# Side-chain swaps in a minibinder against a ChrR-like cupin

The target was a ChrR-like cupin domain-containing protein.

Target sequence: MPRVVLARGPVPRQGEVMSNETQSGTENNLKTVIHVEDVEPREVAPGILRRKLPATDYARGWLIDFAAGTEWPEVDQHPTEERYFVISGEVIDGGERHGPGSYVVFAPGSEHRPRTETGARMLGISMMNA

Starting minibinder: SPAEENADEIVAILNNKLEAERNGEDDANDIAYDNLKLAYKRMEAPDAVIARLKEVRAQVTDPKEIAVVDQFIGIAKVKRRVLQQ

Backbone model:
């Protein structure tokens, strides 16, 4: 029955009593869960797909799929700290090869142009603060 | 001028993000960040951008919104550091 208990930490919103019902979309969520296969990918460059994952005031996330033989279309400049984790395949970045399990951290003001020979999937996180 | 256009663009992105936060719109956060990265790439006069953002900051009273403005100022300061190298 989660509906009543879940959002009750704060008192229910004012209007919910008489005229305006608050839908779940107006509740403050302390936890958000998605499955990446439920997120529609968008092709951001030939052979490169991006899924936008839930963001907060602190960070954004995305899942990037690179087809084999692809490269990010131009130098990607990082205004804030960015990180990625290689889930599958191999990412070539800065002359280094990063296989599955690689966790890479970029300071604000950094830049790179990642590519892959094999194809790759990575989870990316951008901090919202510089 | 190009510098004024870039600063106008960044302030517009900020205002759209602040409005989206007031309205609880998740998609606007993602769009704002993508647009900010593009505007950051084109930024050639970060001191002008910083000055404009400080003017906006002076008009904002909500601490959450001040934090967003400070995020934008921080990004412009990163670009200034990069361009000085």
């Amino acid at each position: 029955m989660p509906r009543v208990v879940l959002a009750r930490g704060p008192v229910p919103r004012q209007g919910e009593v008489m005229s305006n019902e608050t839908q779940s979309g107006t509740e403050n969520n302390l936890k958000t869960v998605i499955h990446v296969e439920d997120v529609e990918p968008r092709e951001v460059a030939p052979g490169i797909l991006r899924r936008k994952l839930p963001a907060t005031d602190y960070a954004r996330g995305w899942l990037i799929d690179f087809a084999a033989g692809t490269e990010w279309p131009e130098v990607d400049q990082h205004p804030t700290e960015e990180r990625y984790f290689v889930i599958s395949g191999e990412v070539i970045d800065g002359g280094e090869r990063h296989g599955p399990g690689s966790y890479v951290v970029f300071a604000p003001g950094s830049e790179h142009r990642p590519r892959t020979e094999t194809g790759a999937r990575m989870l990316g996180i951008s901090m919202m603060n510089a | 001028s190009p510098a004024e256009e870039n600063a106008d663009e960044i302030v517009a992105i900020l205002n759209n993000k602040l409005e989206a936060e007031r309205n609880g719109e998740d998609d606007a956060n993602d769009i704002a960040y993508d647009n900010l990265k593009l505007a950051y790439k084109r930024m050639e006069a970060p001191d002008a951008v910083i000055a404009r953002l400080k003017e906006v900051r002076a008009q904002v009273t909500d601490p959450k919104e001040i934090a967003v403005v400070d995020q934008f100022i921080g990004i412009a300061k990163v670009k200034r550091r990069v361009l000085q190298q």

All structures and binding effects described here were predicted by computation, and none was measured.

## Val82Lys

With Val82Lys in helix 4, the binder was predicted to grip the target about as tightly as the starting design, which remained the current lead. Valine had rested against target Gly109, whereas lysine hydrogen-bonded to that residue's backbone and formed a salt bridge with target Glu111. Exposed charge pairs often gain little over contact with water, which may explain the tie.

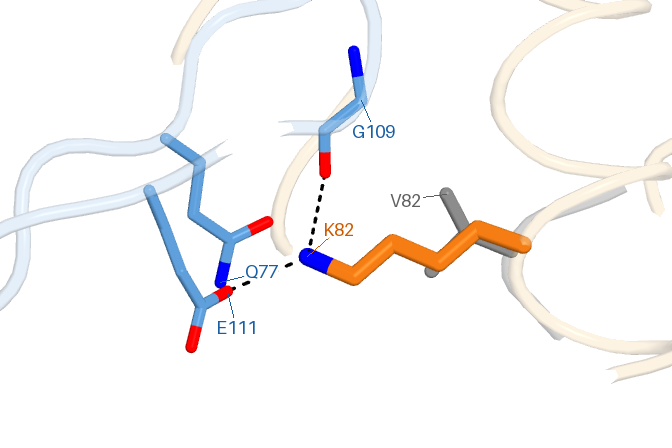
Val82Lys near target Gln77, Gly109 and Glu111, with the old side chain gray, the new one orange and target residues blue. In every panel, a dashed line is a polar contact in that particular model; the text follows the consensus of the predictions, so the two can differ.

## Lys37Glu

Given Lys37Glu in helix 2, the binder was expected to bind worse than the current lead. Lysine had formed salt bridges with target Asp76 and Glu82 while lying against Pro79. Glutamate kept the proline contact but lost the bridges and brought a negative charge close to Glu82. This acidic patch seemed to call for a positive partner.

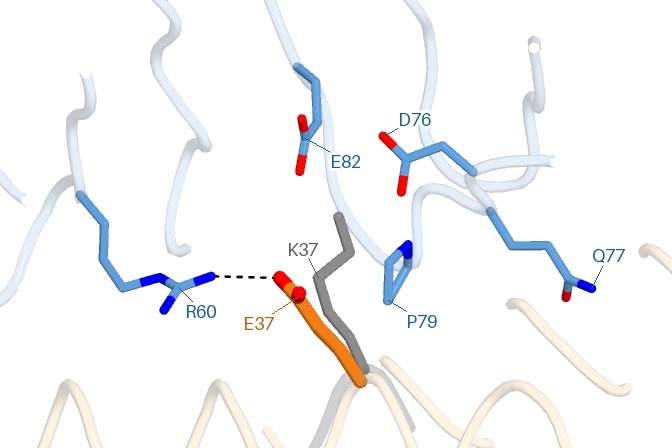
Lys37Glu with target Asp76, Pro79 and Glu82.

## Gln71Trp

In the prediction, Gln71Trp in helix 4 made binding weaker. Glutamine had touched target Met128 and hydrogen-bonded to target Asn129 and the Asp57 backbone. Tryptophan stayed against Met128 and bonded to its backbone, but gave up the original hydrogen bonds. The large, rigid ring may have fitted poorly against these target loops.

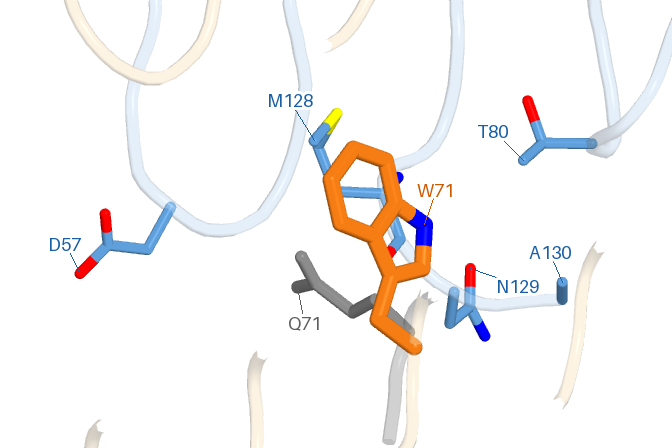
Gln71Trp beside target Asp57, Met128 and Asn129.

## Lys41Arg

Lys41Arg, in helix 2, appeared neutral for computed binding, so the current lead stood. Arginine preserved the salt bridge that lysine had made with target Glu74, packed against that residue and added a hydrogen bond to the backbone of target Val75. The shared positive charge was probably what mattered, since the extra contacts brought no clear advantage.

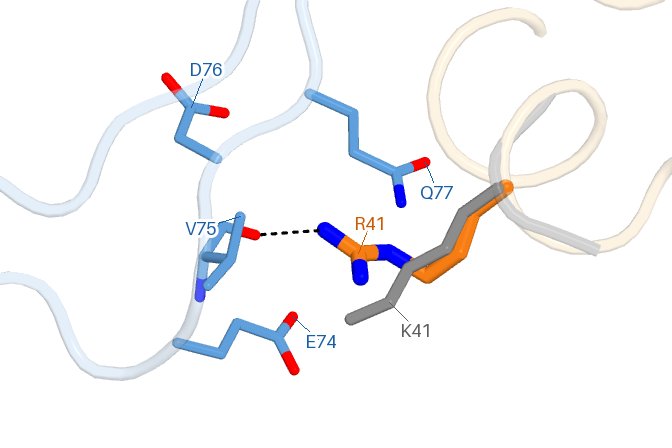
Lys41Arg alongside target Glu74, Val75, Asp76 and Gln77.

## Gln71Tyr

When the binder carried Gln71Tyr, its predicted affinity fell. Tyrosine lay against target Thr80 and Met128 without reproducing glutamine's hydrogen bonds to Asp57 and Asn129. Elsewhere, binder Tyr33, Asp34 and Arg81 lost polar links to target Thr80, Arg60 and Pro108, respectively. Together with the tryptophan variant, this suggested that aromatic bulk was unwelcome here.

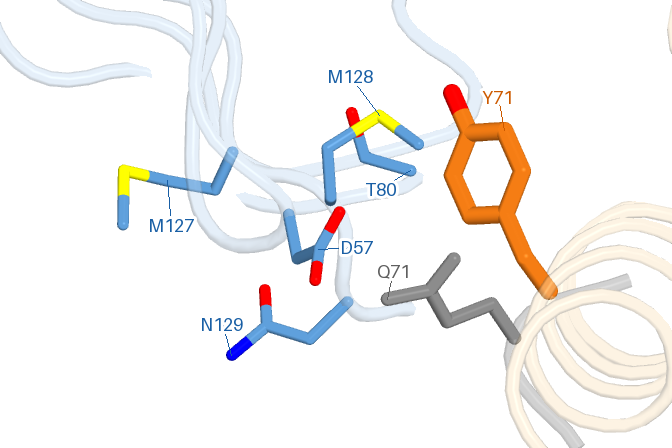
Gln71Tyr among target Asp57, Thr80, Met128 and Asn129.

## Tyr40Glu

When Tyr40Glu was introduced into helix 2, the modelled complex was far weaker. The tyrosine ring had packed against target Gln77 and Pro79. The variant could not be placed reliably on the target, so glutamate's contacts were unknown. Aromatic rings pair well with proline, and a smaller, charged side chain was plausibly a poor substitute.

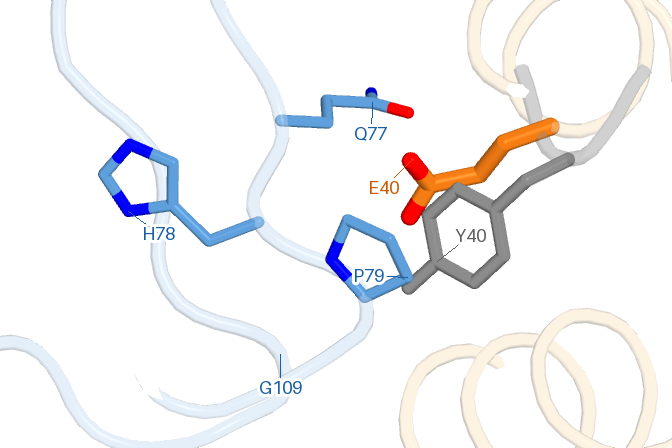
Tyr40Glu with target Gln77, His78 and Pro79.

## Gln71Ile

Once Gln71Ile was made, the predicted grip roughly matched that of the current lead, and glutamine was kept. Isoleucine only grazed target Asp57 and Met128 and made none of glutamine's hydrogen bonds. Those bonds therefore looked dispensable, and the trouble with tryptophan and tyrosine more likely came from their size or shape.

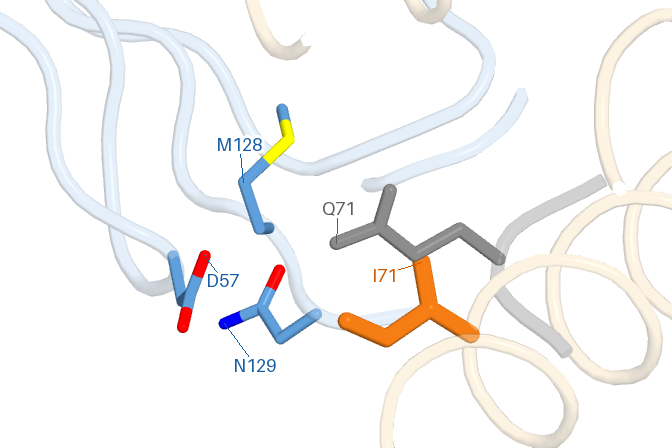
Gln71Ile near target Asp57, Met128 and Asn129.

## Lys41Leu

A binder given Lys41Leu was expected to bind far worse. Leucine touched target Gln77 but could not replace the salt bridge to Glu74, and binder Tyr33 and Arg81 also lost hydrogen bonds. Because arginine had been tolerated, the simplest reading was that this position needed a long, positively charged side chain.

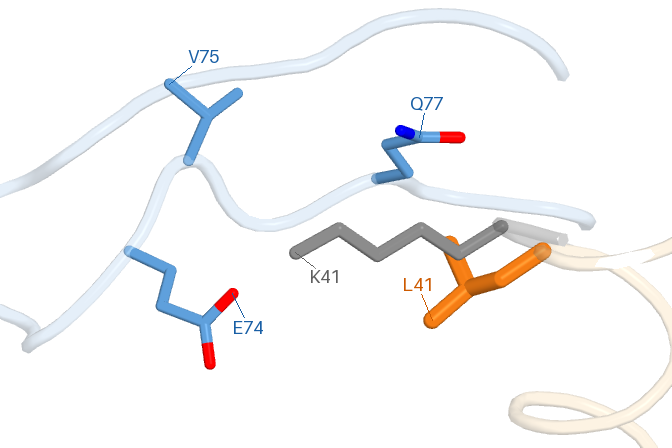
Lys41Leu beside target Glu74, Val75 and Gln77.

## Tyr40Asp

As modelled, Tyr40Asp made binding weaker. Aspartate still met target Pro79 but no longer packed against Gln77. The binder also shifted on the target, and its Tyr33 lost contact with target Arg60 and a hydrogen bond to Thr80. Like glutamate, this acidic side chain apparently could not stand in for the broad ring.

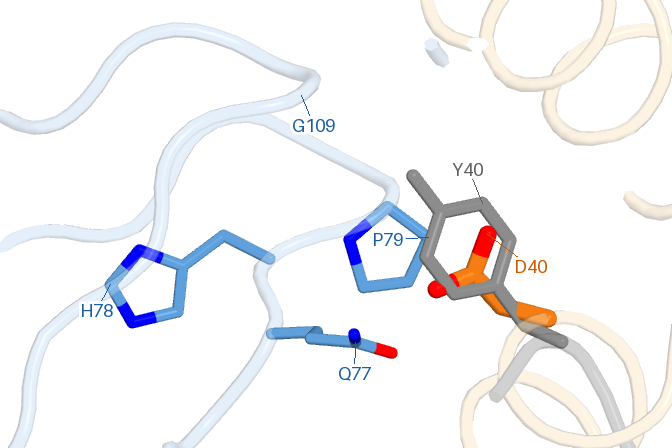
Tyr40Asp near target Gln77, His78 and Pro79.

## Asp34Asn

Asp34Asn, in helix 2, appeared to leave predicted binding unchanged and was not adopted. Aspartate had formed salt bridges with target Arg50, Lys52 and Arg60, while asparagine offered only a hydrogen bond to Arg60. Binder Asp30 picked up a salt bridge with Arg50, so this neighboring acid may have covered for the missing charge.

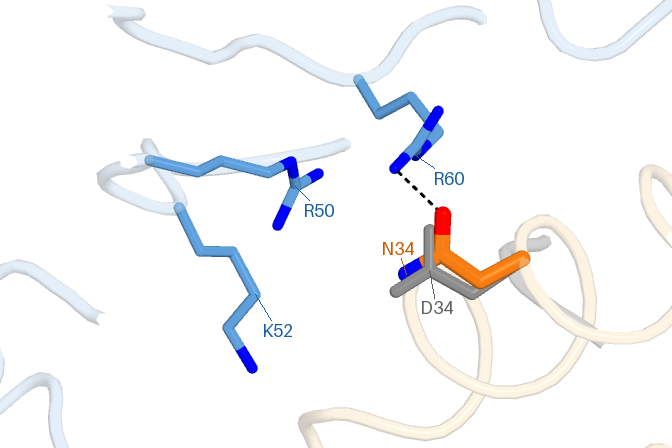
Asp34Asn with target Arg50, Lys52 and Arg60.

## Asp34Arg

With the binder carrying Asp34Arg, computed affinity dropped. Arginine found no lasting partner among the basic target residues that aspartate had engaged. Binder Asp30 again bridged to target Arg50, but that did not rescue the variant. The patch seemed to tolerate a neutral residue at position 34 while repelling a positive one.

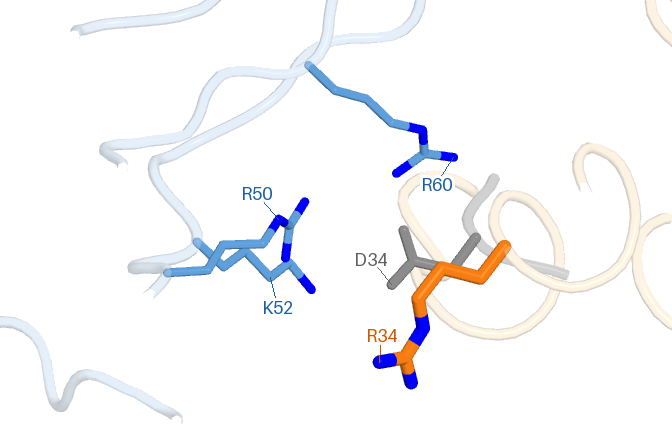
Asp34Arg with target Arg50, Lys52 and Arg60.

## Ala67Met

Introducing Ala67Met into helix 4 gave a tighter predicted complex, and this variant became the current lead. Alanine had made no stable contact, whereas methionine reached target Asp57 and Tyr58. Binder Lys17 also gained a salt bridge with Asp57, and the backbone of binder Asn29 bonded to target Arg60, although binder Asp34 lost its bridge there. The longer, flexible side chain probably helped by covering surface beyond alanine's reach.

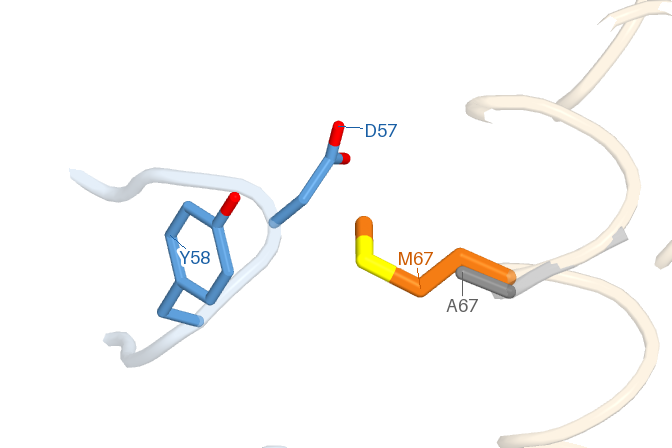
Ala67Met beside target Asp57 and Tyr58.

## Asp30Leu

Given Asp30Leu in helix 2, the binder was expected to bind no differently from the current lead, so aspartate stayed. It had touched target Lys52 and formed a salt bridge with Arg60. Leucine instead nestled against target Lys52, Ala55 and Arg60, while binder Tyr33 gained contact with target Trp62. Lysine and arginine have hydrocarbon stems, and packing against them may have repaid the lost charge pair.

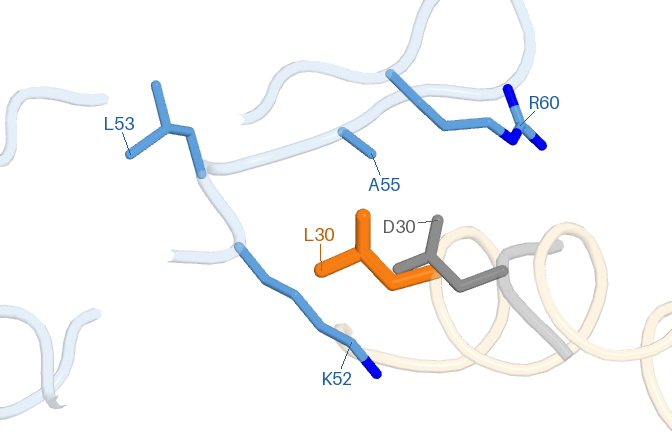
Asp30Leu among target Lys52, Ala55 and Arg60.

## Lys17Met

In the prediction, Lys17Met in helix 1 made binding far weaker. In the current lead, lysine formed a salt bridge with target Asp57, despite lying near the positive Arg60. No dependable binding arrangement emerged for the variant. Losing the bridge may have contributed, but the contacts could not establish why the drop was so large.

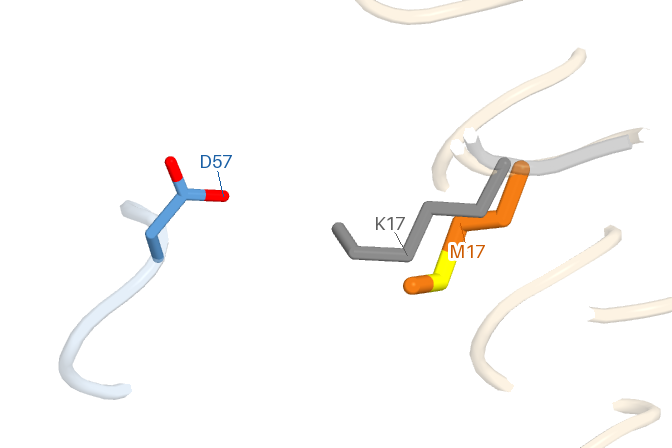
Lys17Met near target Asp57, with the variant laid onto the earlier design's pose.

## Tyr40Leu

Tyr40Leu appeared to compromise computed binding severely. Leucine kept the contact with target Pro79 but not with Gln77, and binder Lys17 and Lys37 lost salt bridges to target Asp57 and Glu82, respectively. New bridges from binder Asp27 and Asp30 to target Lys52 did not compensate. With leucine and both acids faring badly, tyrosine's size and flat shape seemed to matter beyond hydrophobicity alone.

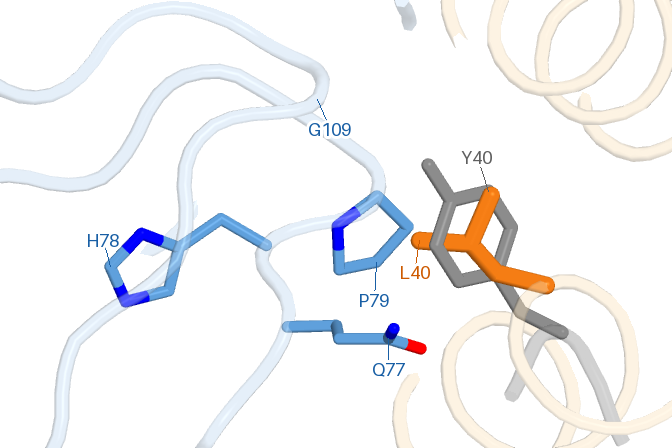
Tyr40Leu beside target Gln77, His78 and Pro79.

## Ala32Val

When the binder carried Ala32Val in helix 2, its predicted affinity rose, and the swap joined Met67 in the current lead. Alanine had lacked a persistent contact, and valine merely brushed target Val44. The binder shifted, separating its Glu21 from the like-charged target Asp57 but also losing polar contacts, including the Lys17 salt bridge. The contacts did not clearly explain the gain, which may have come from the altered seating.

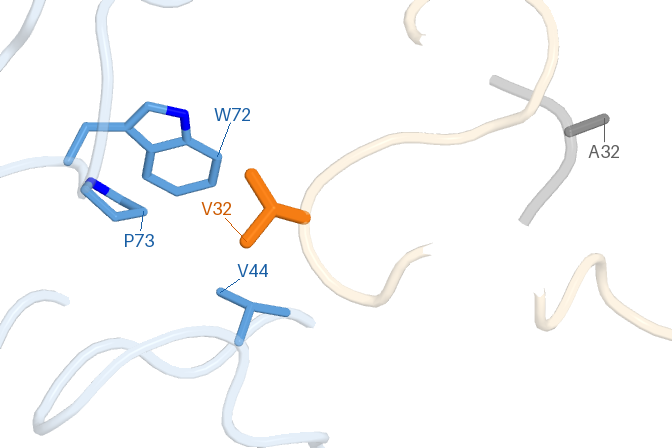
Ala32Val with target Val44, Trp72 and Pro73, the old binder being laid onto the new pose.

## Met67Ala

Once Met67Ala was made, the binder was predicted to hold the target more loosely than the current lead did. Alanine lost methionine's contact with target Asp57, and the binder moved so that its Glu21 again approached that acid. This reversal suggested that methionine was still useful alongside Val32, and it was retained.

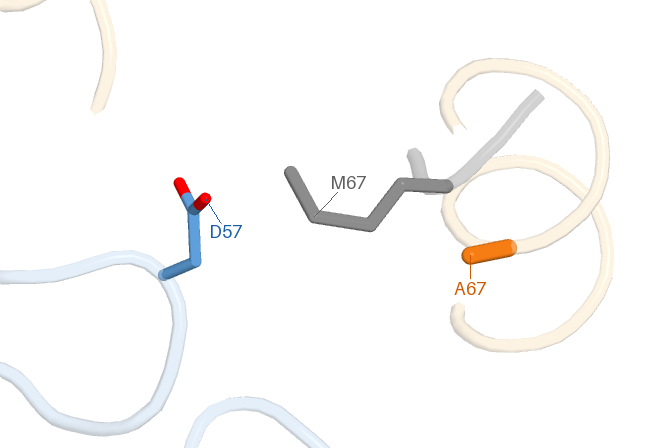
Met67Ala near target Asp57.

## Glu21Val

Given Glu21Val in helix 1, the binder was expected to bind better, and the variant became the current lead. Neither side chain made lasting contact with the target, but the binder settled differently. Its Asn29 now touched target Thr56 and hydrogen-bonded to Asp57, and its Val32 met target Met128, while its Lys37 lost the bridge to target Glu82. The benefit was presumably indirect, perhaps because removing a negative charge eased the approach to Asp57.

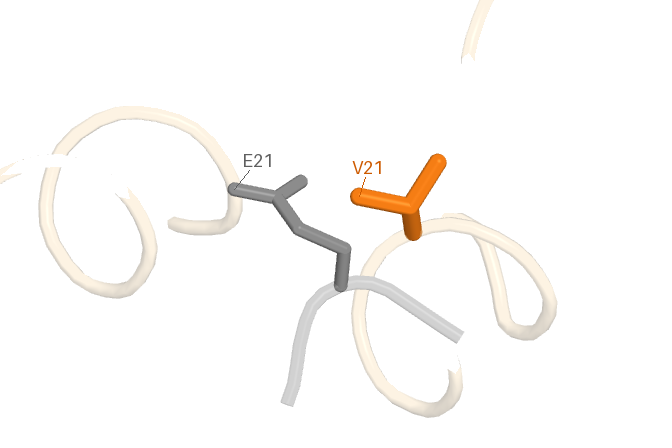
Glu21Val, with no target residue close enough to be drawn.

## Asp27Gln

As computed, Asp27Gln in a binder loop made binding weaker, and the current lead stood. Aspartate had only skimmed target Lys52, and glutamine had no stable partner. The binder shifted, its Asn29 and Gln71 lost hydrogen bonds to target Asp57 and Asn129, respectively, and its Asp30 no longer packed against Lys52. The loop's negative charge may have helped orient the binder toward the basic patch.

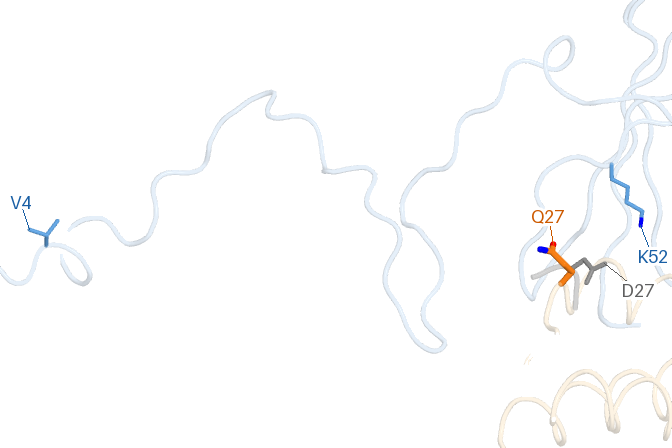
Asp27Gln with target Val4 and Lys52.

## The resulting design

The best design combined Glu21Val, Ala32Val and Ala67Met. It was predicted to bind far better than the start, and its interface was modelled with confidence.

Final sequence: SPAEENADEIVAILNNKLEAVRNGEDDANDIVYDNLKLAYKRMEAPDAVIARLKEVRAQVTDPKEIMVVDQFIGIAKVKRRVLQQ

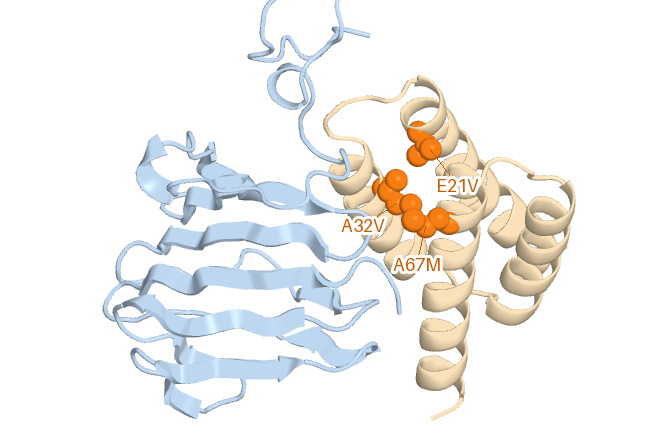
The whole final complex, with the target pale blue, the binder pale orange and side chains that differ from the start as orange spheres.

## What this target wants from a binder

The predictions favored an interface carried by helices 2 and 4, with charges matched locally. On helix 2, that meant positive side chains at positions 37 and 41, facing target Asp76 and Glu74, and tyrosine at 40 against target Gln77 and Pro79. Acids at 30 and 34 paired with target Arg60, although leucine at 30 or asparagine at 34 served about equally well.

On helix 4, the predictions favored methionine over alanine at 67, against target Asp57, and a medium-sized residue such as glutamine or isoleucine at 71. Binder Asn29, Tyr33, Ile75, Val78 and Arg81 also lined the interface but were never varied, while position 82 accepted valine or lysine. Valines at 21 and 32 were preferred, possibly for their effect on how the binder sat.

The changes to avoid, on these predictions, were charge reversal at 34 or 37, loss of the positive charge at 41, acids or leucine at 40, and large aromatics at 71. Lys17Met and Asp27Gln were also unfavorable, a reminder that residues outside the main contact surface could still influence predicted binding.